A phenylalanine on a loop is the landmark of this site on the target, a DUF4843 domain-containing protein from a Saprospirales bacterium. The starting design, a 79-residue minibinder, covers that loop and pairs its second strand with a nearby target strand. All structures and changes in binding described here come from computation, not measurement.

Target sequence: MKIRLNQLSVLFATIGSLLLFLGCSKDEEPRFRMSVEVFVSFPAEFNTVATHTIELFSLPNFINTRLAQNSMTADQVTSIVAGRGQIIPVSPNVQYQLINNVVVNVSSVDNDDLNEMYYNDFIEFDHNGSLELLSSISELKDIMLDGVFDLQVKYNLRQSLLTETEHKLRFDLLIFD

Starting binder: MRYPANGSAREVRLPDGTLLLAYVNAVRVSDDDDDDEDTTYAVQLVFINEDTGERRSYLINVPSEEAAEALVDFIRSLQ

Predicted complex (target, then binder):
């Protein structure tokens, strides 16, 4: 039985391709994760045409504490991106299906351009429970390393919101070295 | 302007006639989930000068989520 050179070349290329796949998986693991949760009040609102905006200012993220706990300095951070994000009802009888779409933006004093952190382009008409948000996978490093950030929620209504309701915005930050 | 849209926001008039917008919030930061002993809880007070846009915030670290909620409720109950 003879081993042909072409068969060895195919085997070598196959093994090389598998090694490349193994290398790619290590790039997706953050050094650590942190979760931030803040209250957001959605006011009563009867205008279903305009885009509405909620602003929260000067929110602490406590990232310097978490960096120290993970034996990191700010200089070692290569990237920060948003992981899982949710809007969670606190008030009873919240109906997120009355909202059509949501965008969550962030900025800071030193980085005052708004960066999109999350979106949900279309909330299902039969939505129930907490509202999951999709990460825009924007680079948040410079904003979040300031330690204090501003948050903006933009939304469009499908129907009027008859009462003010309380919510929590919970989001994960993935910190890469 | 409906801003901020925090339900606790209210106007405060200073003796010199300055008008501030004031509100309270709570912030919770943890490693992963709700059960971390290293979780940070803070209550934030925000004051915004409506004429200049200048803002100041003050943080009160508290030992638990229950303490944060109680302090927020207390502050919101004033006047």
């Amino acid at each position: 039985m003879k081993i042909r050179l072409n068969q060895l070349s195919v085997l070598f290329a196959t093994i090389g391709s598998l090694l490349l796949f193994l290398g790619c998986s290590k790039d997706e693991e953050p050094r650590f994760r942190m979760s931030v949760e803040v209250f957001v009040s959605f006011p009563a609102e009867f205008n279903t045409v305009a885009t509405h905006t909620i602003e929260l200012f000067s929110l602490p993220n406590f990232i310097n504490t978490r960096l120290a706990q993970n034996s990191m300095t700010a200089d070692q951070v290569t990237s920060i991106v948003a992981g899982r994000g949710q809007i969670i009802p606190v008030s009873p009888n919240v109906q997120y299906q009355l909202i059509n779409n949501v965008v969550v933006n962030v900025s800071s004093v030193d980085n005052d351009d708004l960066n999109e952190m999350y979106y949900n382009d279309f909330i299902e008409f039969d939505h129930n429970g907490s509202l999951e948000l999709l990460s825009s996978i924007s680079e948040l490093k410079d904003i979040m390393l300031d330690g204090v950030f501003d948050l903006q929620v933009k939304y469009n209504l499908r129907q009027s919101l008859l009462t003010e309701t309380e919510h929590k915005l919970r989001f994960d930050l993935l910190i890469f070295d | 302007m409906r801003y901020p849209a925090n339900g606790s926001a209210r106007e405060v008039r200073l003796p010199d006639g300055t008008l501030l917008l004031a509100y309270v919030n709570a912030v919770r930061v943890s490693d992963d989930d709700d059960d971390d002993e290293d979780t940070t809880y803070a209550v934030q007070l925000v004051f915004i000068n409506e004429d200049t846009g200048e803002r100041r915030s003050y943080l009160i670290n508290v030992p638990s989520e229950e303490a944060a909620e109680a302090l927020v409720d207390f502050i919101r109950s004033l006047q």

## Trial 1: Met1Arg

Is binding better after Met1Arg, or not? Better, yes, by prediction, and it becomes the running best. Neither side chain keeps a steady target contact at the binder's N-terminus, so the benefit is probably indirect. Elsewhere, binder Gly7 and Ser8 gain backbone hydrogen bonds to target Ser41 and Glu164, and binder Tyr23 settles against target Leu56.

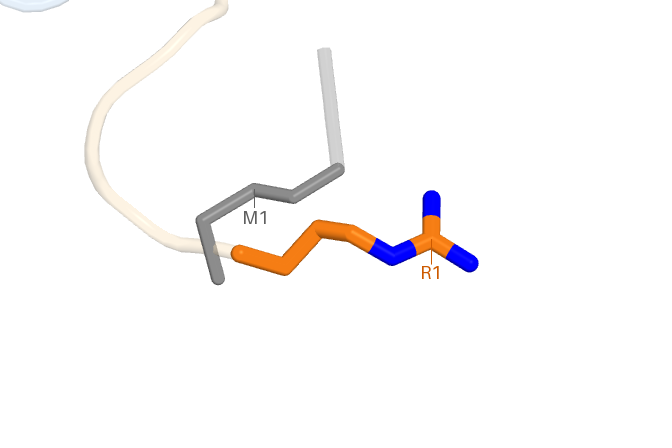
Met1Arg, with the old side chain gray and the new one orange; target residues, blue in other close-ups, are too distant to appear. Here and below, any dashes link polar atoms that lie close in one sampled model; the text counts only contacts that most of the models share.

## Trial 2: Ala5Glu, Arg28Gln, Asn61Gln, Glu65Tyr

Do these four mutations improve affinity? No, predicted affinity drops sharply, and the variant cannot be placed reliably. Binder Arg28, in strand 2, had paired with target Glu37, and binder Glu65, in the helix, had formed a salt bridge with target Lys168. Losing these complementary charges may matter, but no single mutation can be blamed.

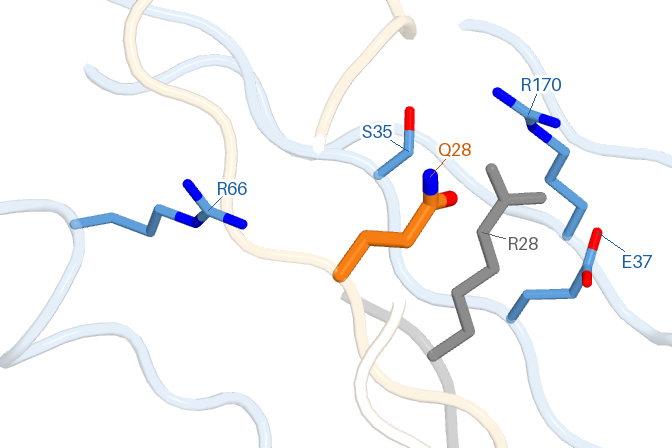
Arg28Gln overlaid on the earlier pose, with target Ser35, Glu37, Arg66 and Arg170.

## Trial 3: Val27Leu

Should Val27Leu go into affinity maturation? Not by itself; it is predicted to undermine binding badly. Binder Val27, in strand 2, had rested against target Val38 and Pro60, whereas leucine yields no trustworthy binding arrangement. The longer side chain may fit poorly among its present neighbors.

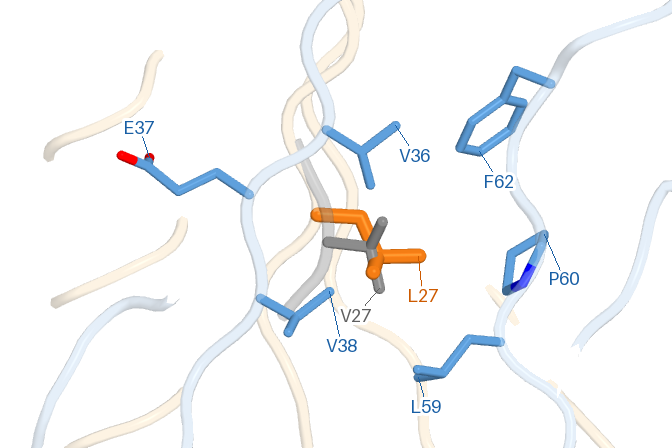
Val27Leu amid target Val36, Val38, Leu59, Pro60 and Phe62.

## Trial 4: Asn6Asp, Tyr23Glu, Ser30Gly

Does this trio reduce affinity? Yes, modelled affinity falls steeply, and the binder's placement becomes uncertain. Binder Tyr23 had touched target Leu56 and hydrogen-bonded to the backbone of target Phe57. A charged glutamate may suit that greasy patch poorly, although its effect cannot be separated from the other two mutations.

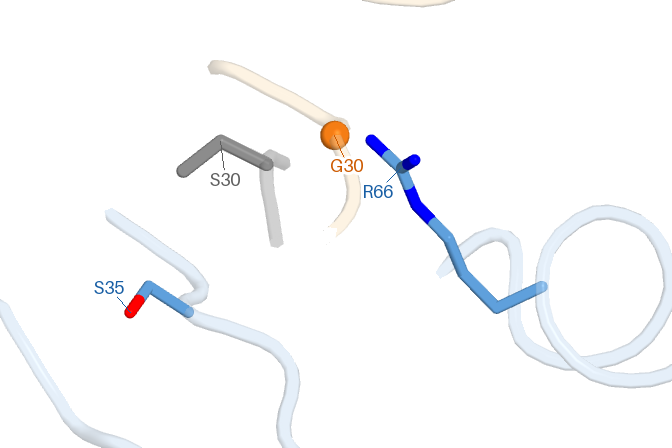
Ser30Gly overlaid on the earlier pose, with target Ser35 and Arg66.

## Trial 5: Ser8Asp

Could Ser8Asp weaken the interaction? Yes, it is expected to weaken it greatly. This binder loop residue trades a backbone hydrogen bond to target Glu164 for a negative charge beside that glutamate, which suggests repulsion. The bond from binder Gly7 to target Ser41 also disappears, as does the packing of binder Tyr23 against target Leu56.

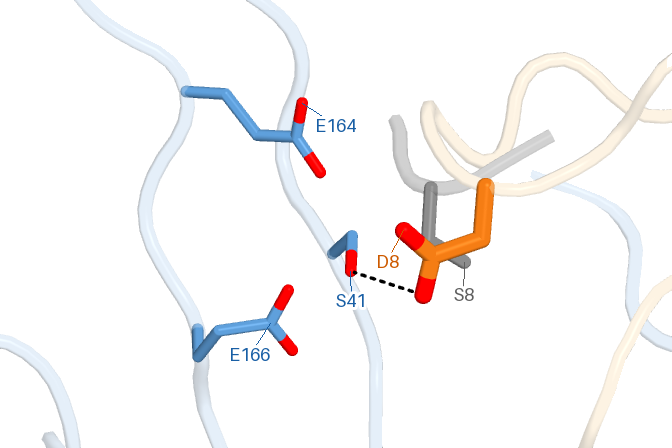
Ser8Asp with target Ser41, Glu164 and Glu166.

## Trial 6: Ser8Asp, Asp33Pro, Glu69Arg

Is binding better when Asp33Pro and Glu69Arg accompany Ser8Asp? Not better; it is predicted to be about unchanged, so the running best stays. Binder Asp8 now has no steady contact, while binder Pro33, in a loop, lies against target Ser35 and Arg170. In the binder's helix, Arg69 reaches target Phe39 and forms a salt bridge with target Glu166. These gains may offset the cost of Ser8Asp.

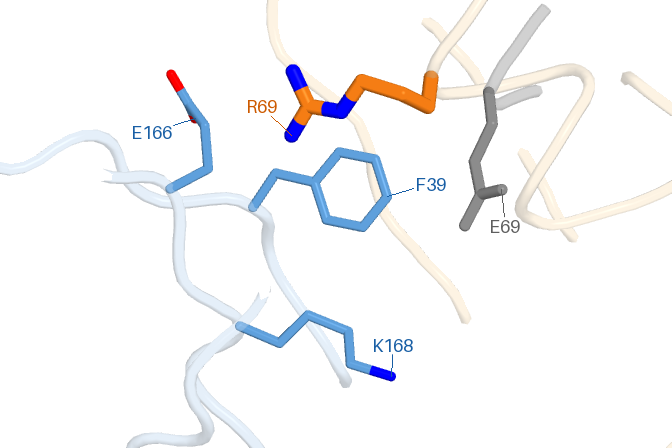
Glu69Arg with target Phe39, Glu166 and Lys168.

## Trial 7: Tyr23Gln, Asp38Asn, Glu69Arg

Does this combination improve affinity? Yes, computed affinity improves greatly, and all three mutations join Met1Arg in the running best. Binder Gln23 still touches target Leu56 and now hydrogen-bonds to the target backbone at Glu55 as well as Phe57, a natural role for an amide that both donates and accepts. Binder Asn38 keeps a backbone bond to target Arg66, binder Arg69 pairs with target Glu166, and binder Ala26 extends the strand pairing to target Phe39. The credit belongs to the set.

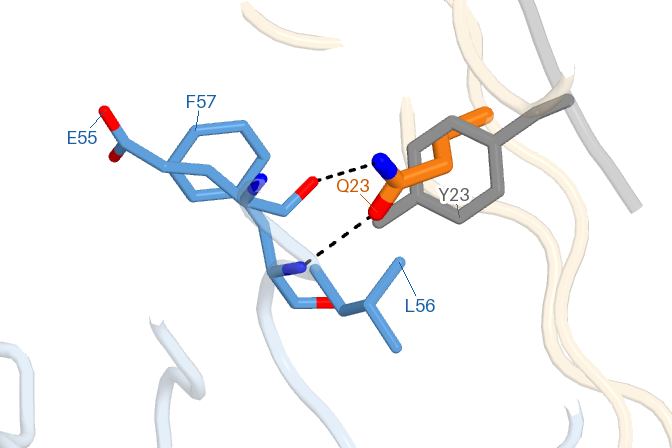
Tyr23Gln beside target Glu55, Leu56 and Phe57.

## Trial 8: Ser30Val

Should Ser30Val be carried forward? No; it is predicted to harm binding severely. Valine keeps the strand's backbone bond with target Ser35 and adds packing there, while binder Gln44 loses touch with target Pro60. These small changes do not readily explain so large a loss.

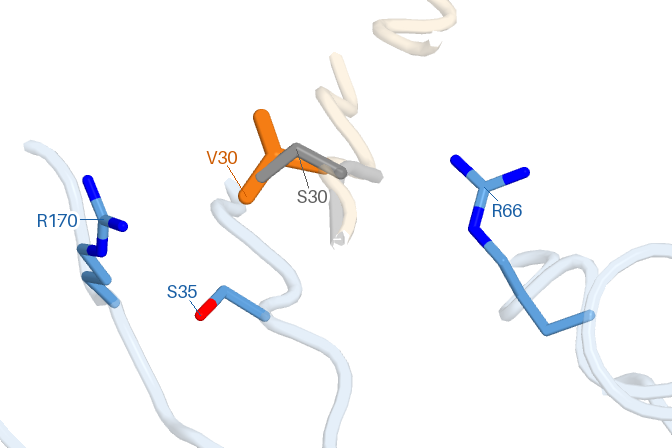
Ser30Val with target Ser35, Arg66 and Arg170.

## Trial 9: Ser30Gly

Does Ser30Gly alone reduce affinity? No, predicted affinity seems steady, and the running best is retained. The backbone bond with target Ser35 survives, so the serine side chain appears dispensable. That hints that the other mutations caused the loss in trial 4, though the background differs.

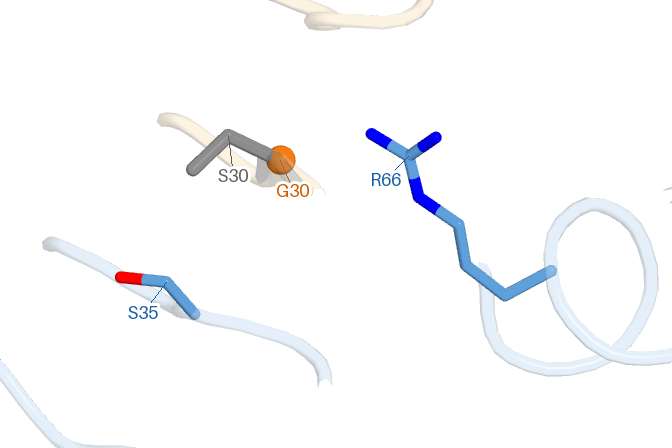
Ser30Gly beside target Ser35 and Arg66.

## Trial 10: Asn25Trp, Val27Asn, Asn38Arg

Could these three mutations weaken the interaction? Yes, the prediction is much weaker binding, with no dependable pose. Binder Asn25 had nestled against target Leu56 and Leu59, and binder Val27 against target Pro60. Tryptophan may crowd this hydrophobic patch and a new polar group may be costly to bury, while binder Arg38 could repel target Arg66.

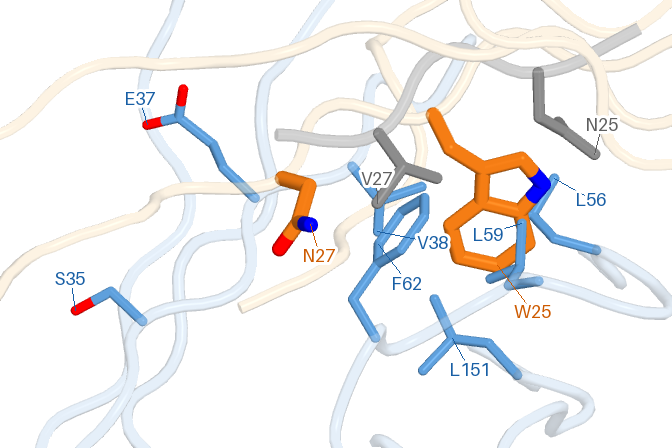
Asn25Trp and Val27Asn overlaid on the earlier pose, near target Val38, Leu56, Leu59 and Phe62.

## Trial 11: Val27Leu, Ser30Gly, Asp33Pro, Gln44Ser

Is binding better after these four mutations, or not? Better, yes, as modelled, and all four enter the running best. Binder Leu27 reaches target Leu59 as well as Pro60, binder Gly30 preserves the strand pairing, and binder Pro33 meets target Arg170. In strand 3, binder Ser44 keeps a bond to the backbone of target Ser58 but gives up target Phe57 and Pro60.

Val27Leu fared badly alone in trial 3. Shortening binder residue 44 may make room for it, but other residues have changed too, so this remains an inference.

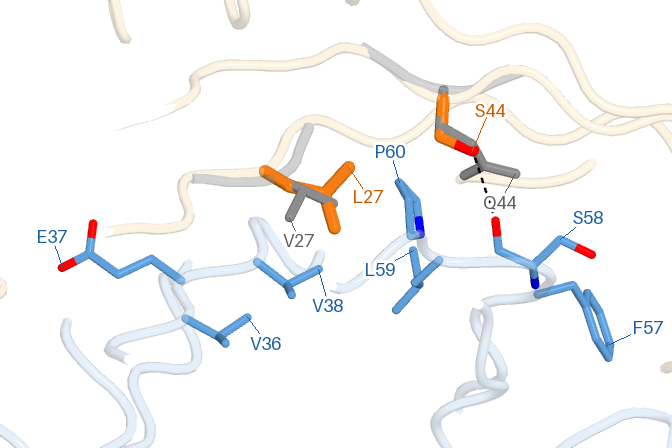
Val27Leu and Gln44Ser with target Val38, Phe57, Ser58, Leu59 and Pro60.

## Trial 12: Gln23Asn, Asn38Phe, Thr40Ile, Glu65Tyr

Would this set improve affinity? No, computed affinity drops a long way, and the binder shifts. The shorter binder Asn23 loses the bond to target Glu55, and binder Phe38 exchanges bonds to target Arg66 and Gln69 for packing. Binder Ile40 adds contact with target Pro60. Binder Tyr65 bonds to target Ser41 and Glu166 but forfeits the salt bridge with target Lys168. The new contacts apparently fail to replace the old.

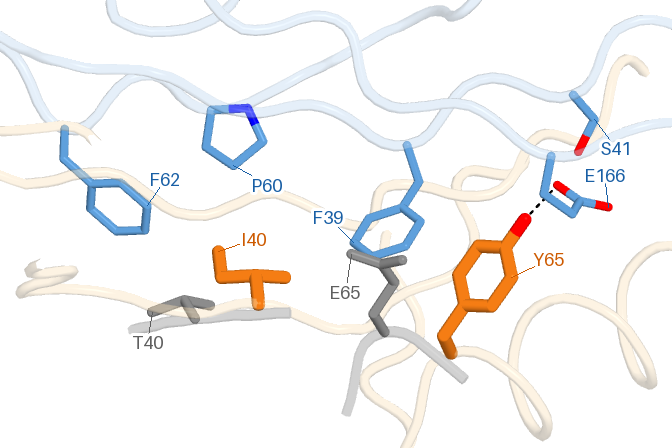
Glu65Tyr and Thr40Ile in the new pose, with target Phe39, Ser41, Pro60, Phe62 and Glu166.

## Trial 13: Asn25Tyr, Leu27Ala, Arg76Trp

Should these mutations go into affinity maturation? No; expected binding is far weaker, and no convincing complex emerges. Alanine probably cannot fill the space against target Leu59 and Pro60, and tyrosine may be too bulky beside target Leu56. Binder Arg76, in the helix, had only grazed the target, and its share in the loss is unknown.

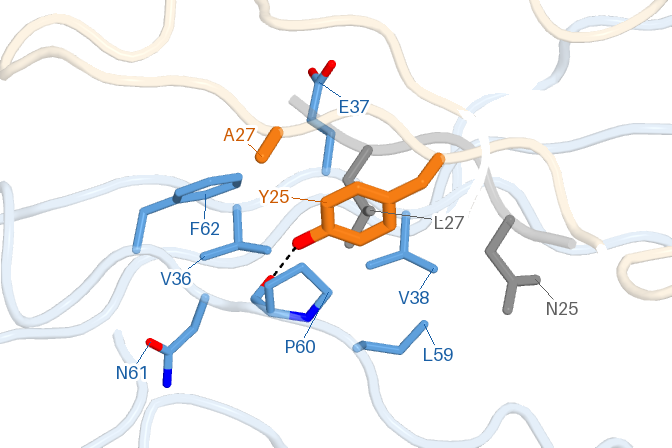
Asn25Tyr and Leu27Ala near target Val38, Leu59, Pro60 and Phe62.

## Trial 14: Tyr3Ser

Does Tyr3Ser reduce affinity? No, modelled affinity holds about level, and the mutation is not kept. Binder Tyr3 touched target Phe57 in the starting design, but now neither tyrosine nor serine makes a lasting contact from this loop position.

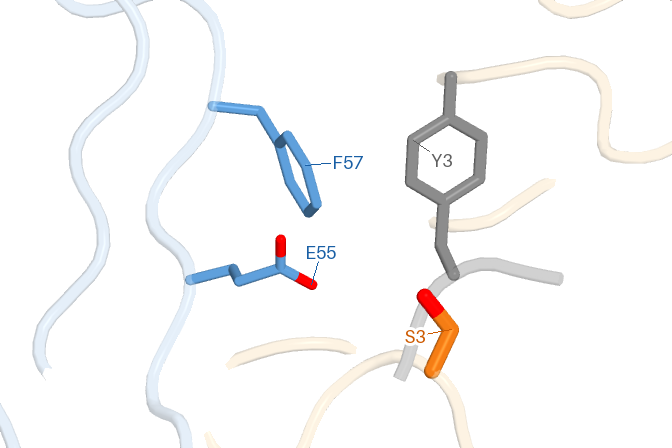
Tyr3Ser with target Glu55 and Phe57.

## Trial 15: Tyr3Val, Pro33Ser, Thr39Tyr

Could these loop mutations weaken the interaction? Yes, they are predicted to weaken it greatly. Binder Ser33 only brushes target Arg170, where proline had packed, and binder Arg28 now lies near that same positive charge, although it gains a salt bridge with target Glu37. Binder Val3 and Tyr39 make little or no contact. Losing proline's rigidity may contribute, but the contacts leave the size of the drop unexplained.

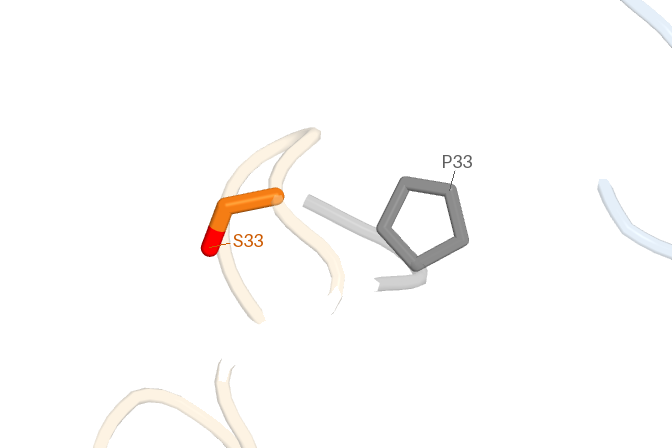
Pro33Ser in the new pose, with no target residue near enough to draw.

## What the target wants

The best design overall comes from trial 11 and is predicted to bind far better than the start. It carries Met1Arg, Tyr23Gln, Val27Leu, Ser30Gly, Asp33Pro, Asp38Asn, Gln44Ser and Glu69Arg.

Final binder: RRYPANGSAREVRLPDGTLLLAQVNALRVGDDPDDDENTTYAVSLVFINEDTGERRSYLINVPSEEAARALVDFIRSLQ

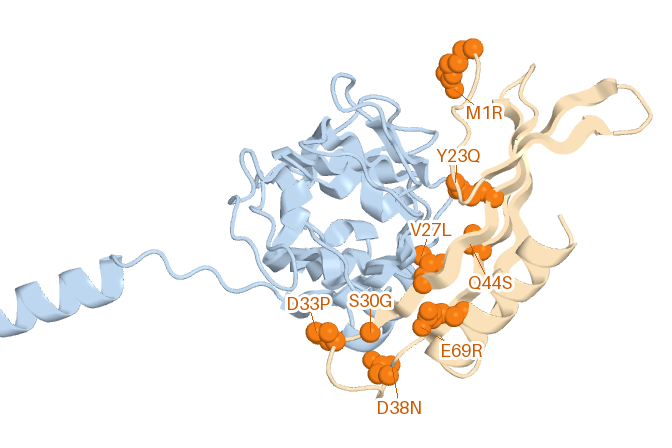
The final complex, with the target pale blue, the binder pale orange and the mutated side chains as orange spheres.

The predictions favor a binder strand whose residues 26, 28 and 30 pair with the backbone of target Phe39, Glu37 and Ser35. Alongside it, binder Leu21, Val46 and Ile48 cover target Phe57, and aliphatic side chains at binder positions 27 and 29 meet target Pro60 and Phe62. Leucine at 27 is favored only in a combination that includes serine at 44.

Around this core, the favored binder has glutamine at 23, a compact asparagine at 25, glycine or serine at 30, proline at 33, asparagine at 38 and arginine at 1 and 69, though most were tested only in groups. Binder Asp31, Arg55 and Glu65 complement the charges of target Arg66, Asp150 and Lys168.

The predictions argue against valine at binder position 30 and against introducing aspartate alone at 8. With less certainty, they also discourage large aromatics at 25, small or polar residues at 27, and giving up the salt bridge at 65.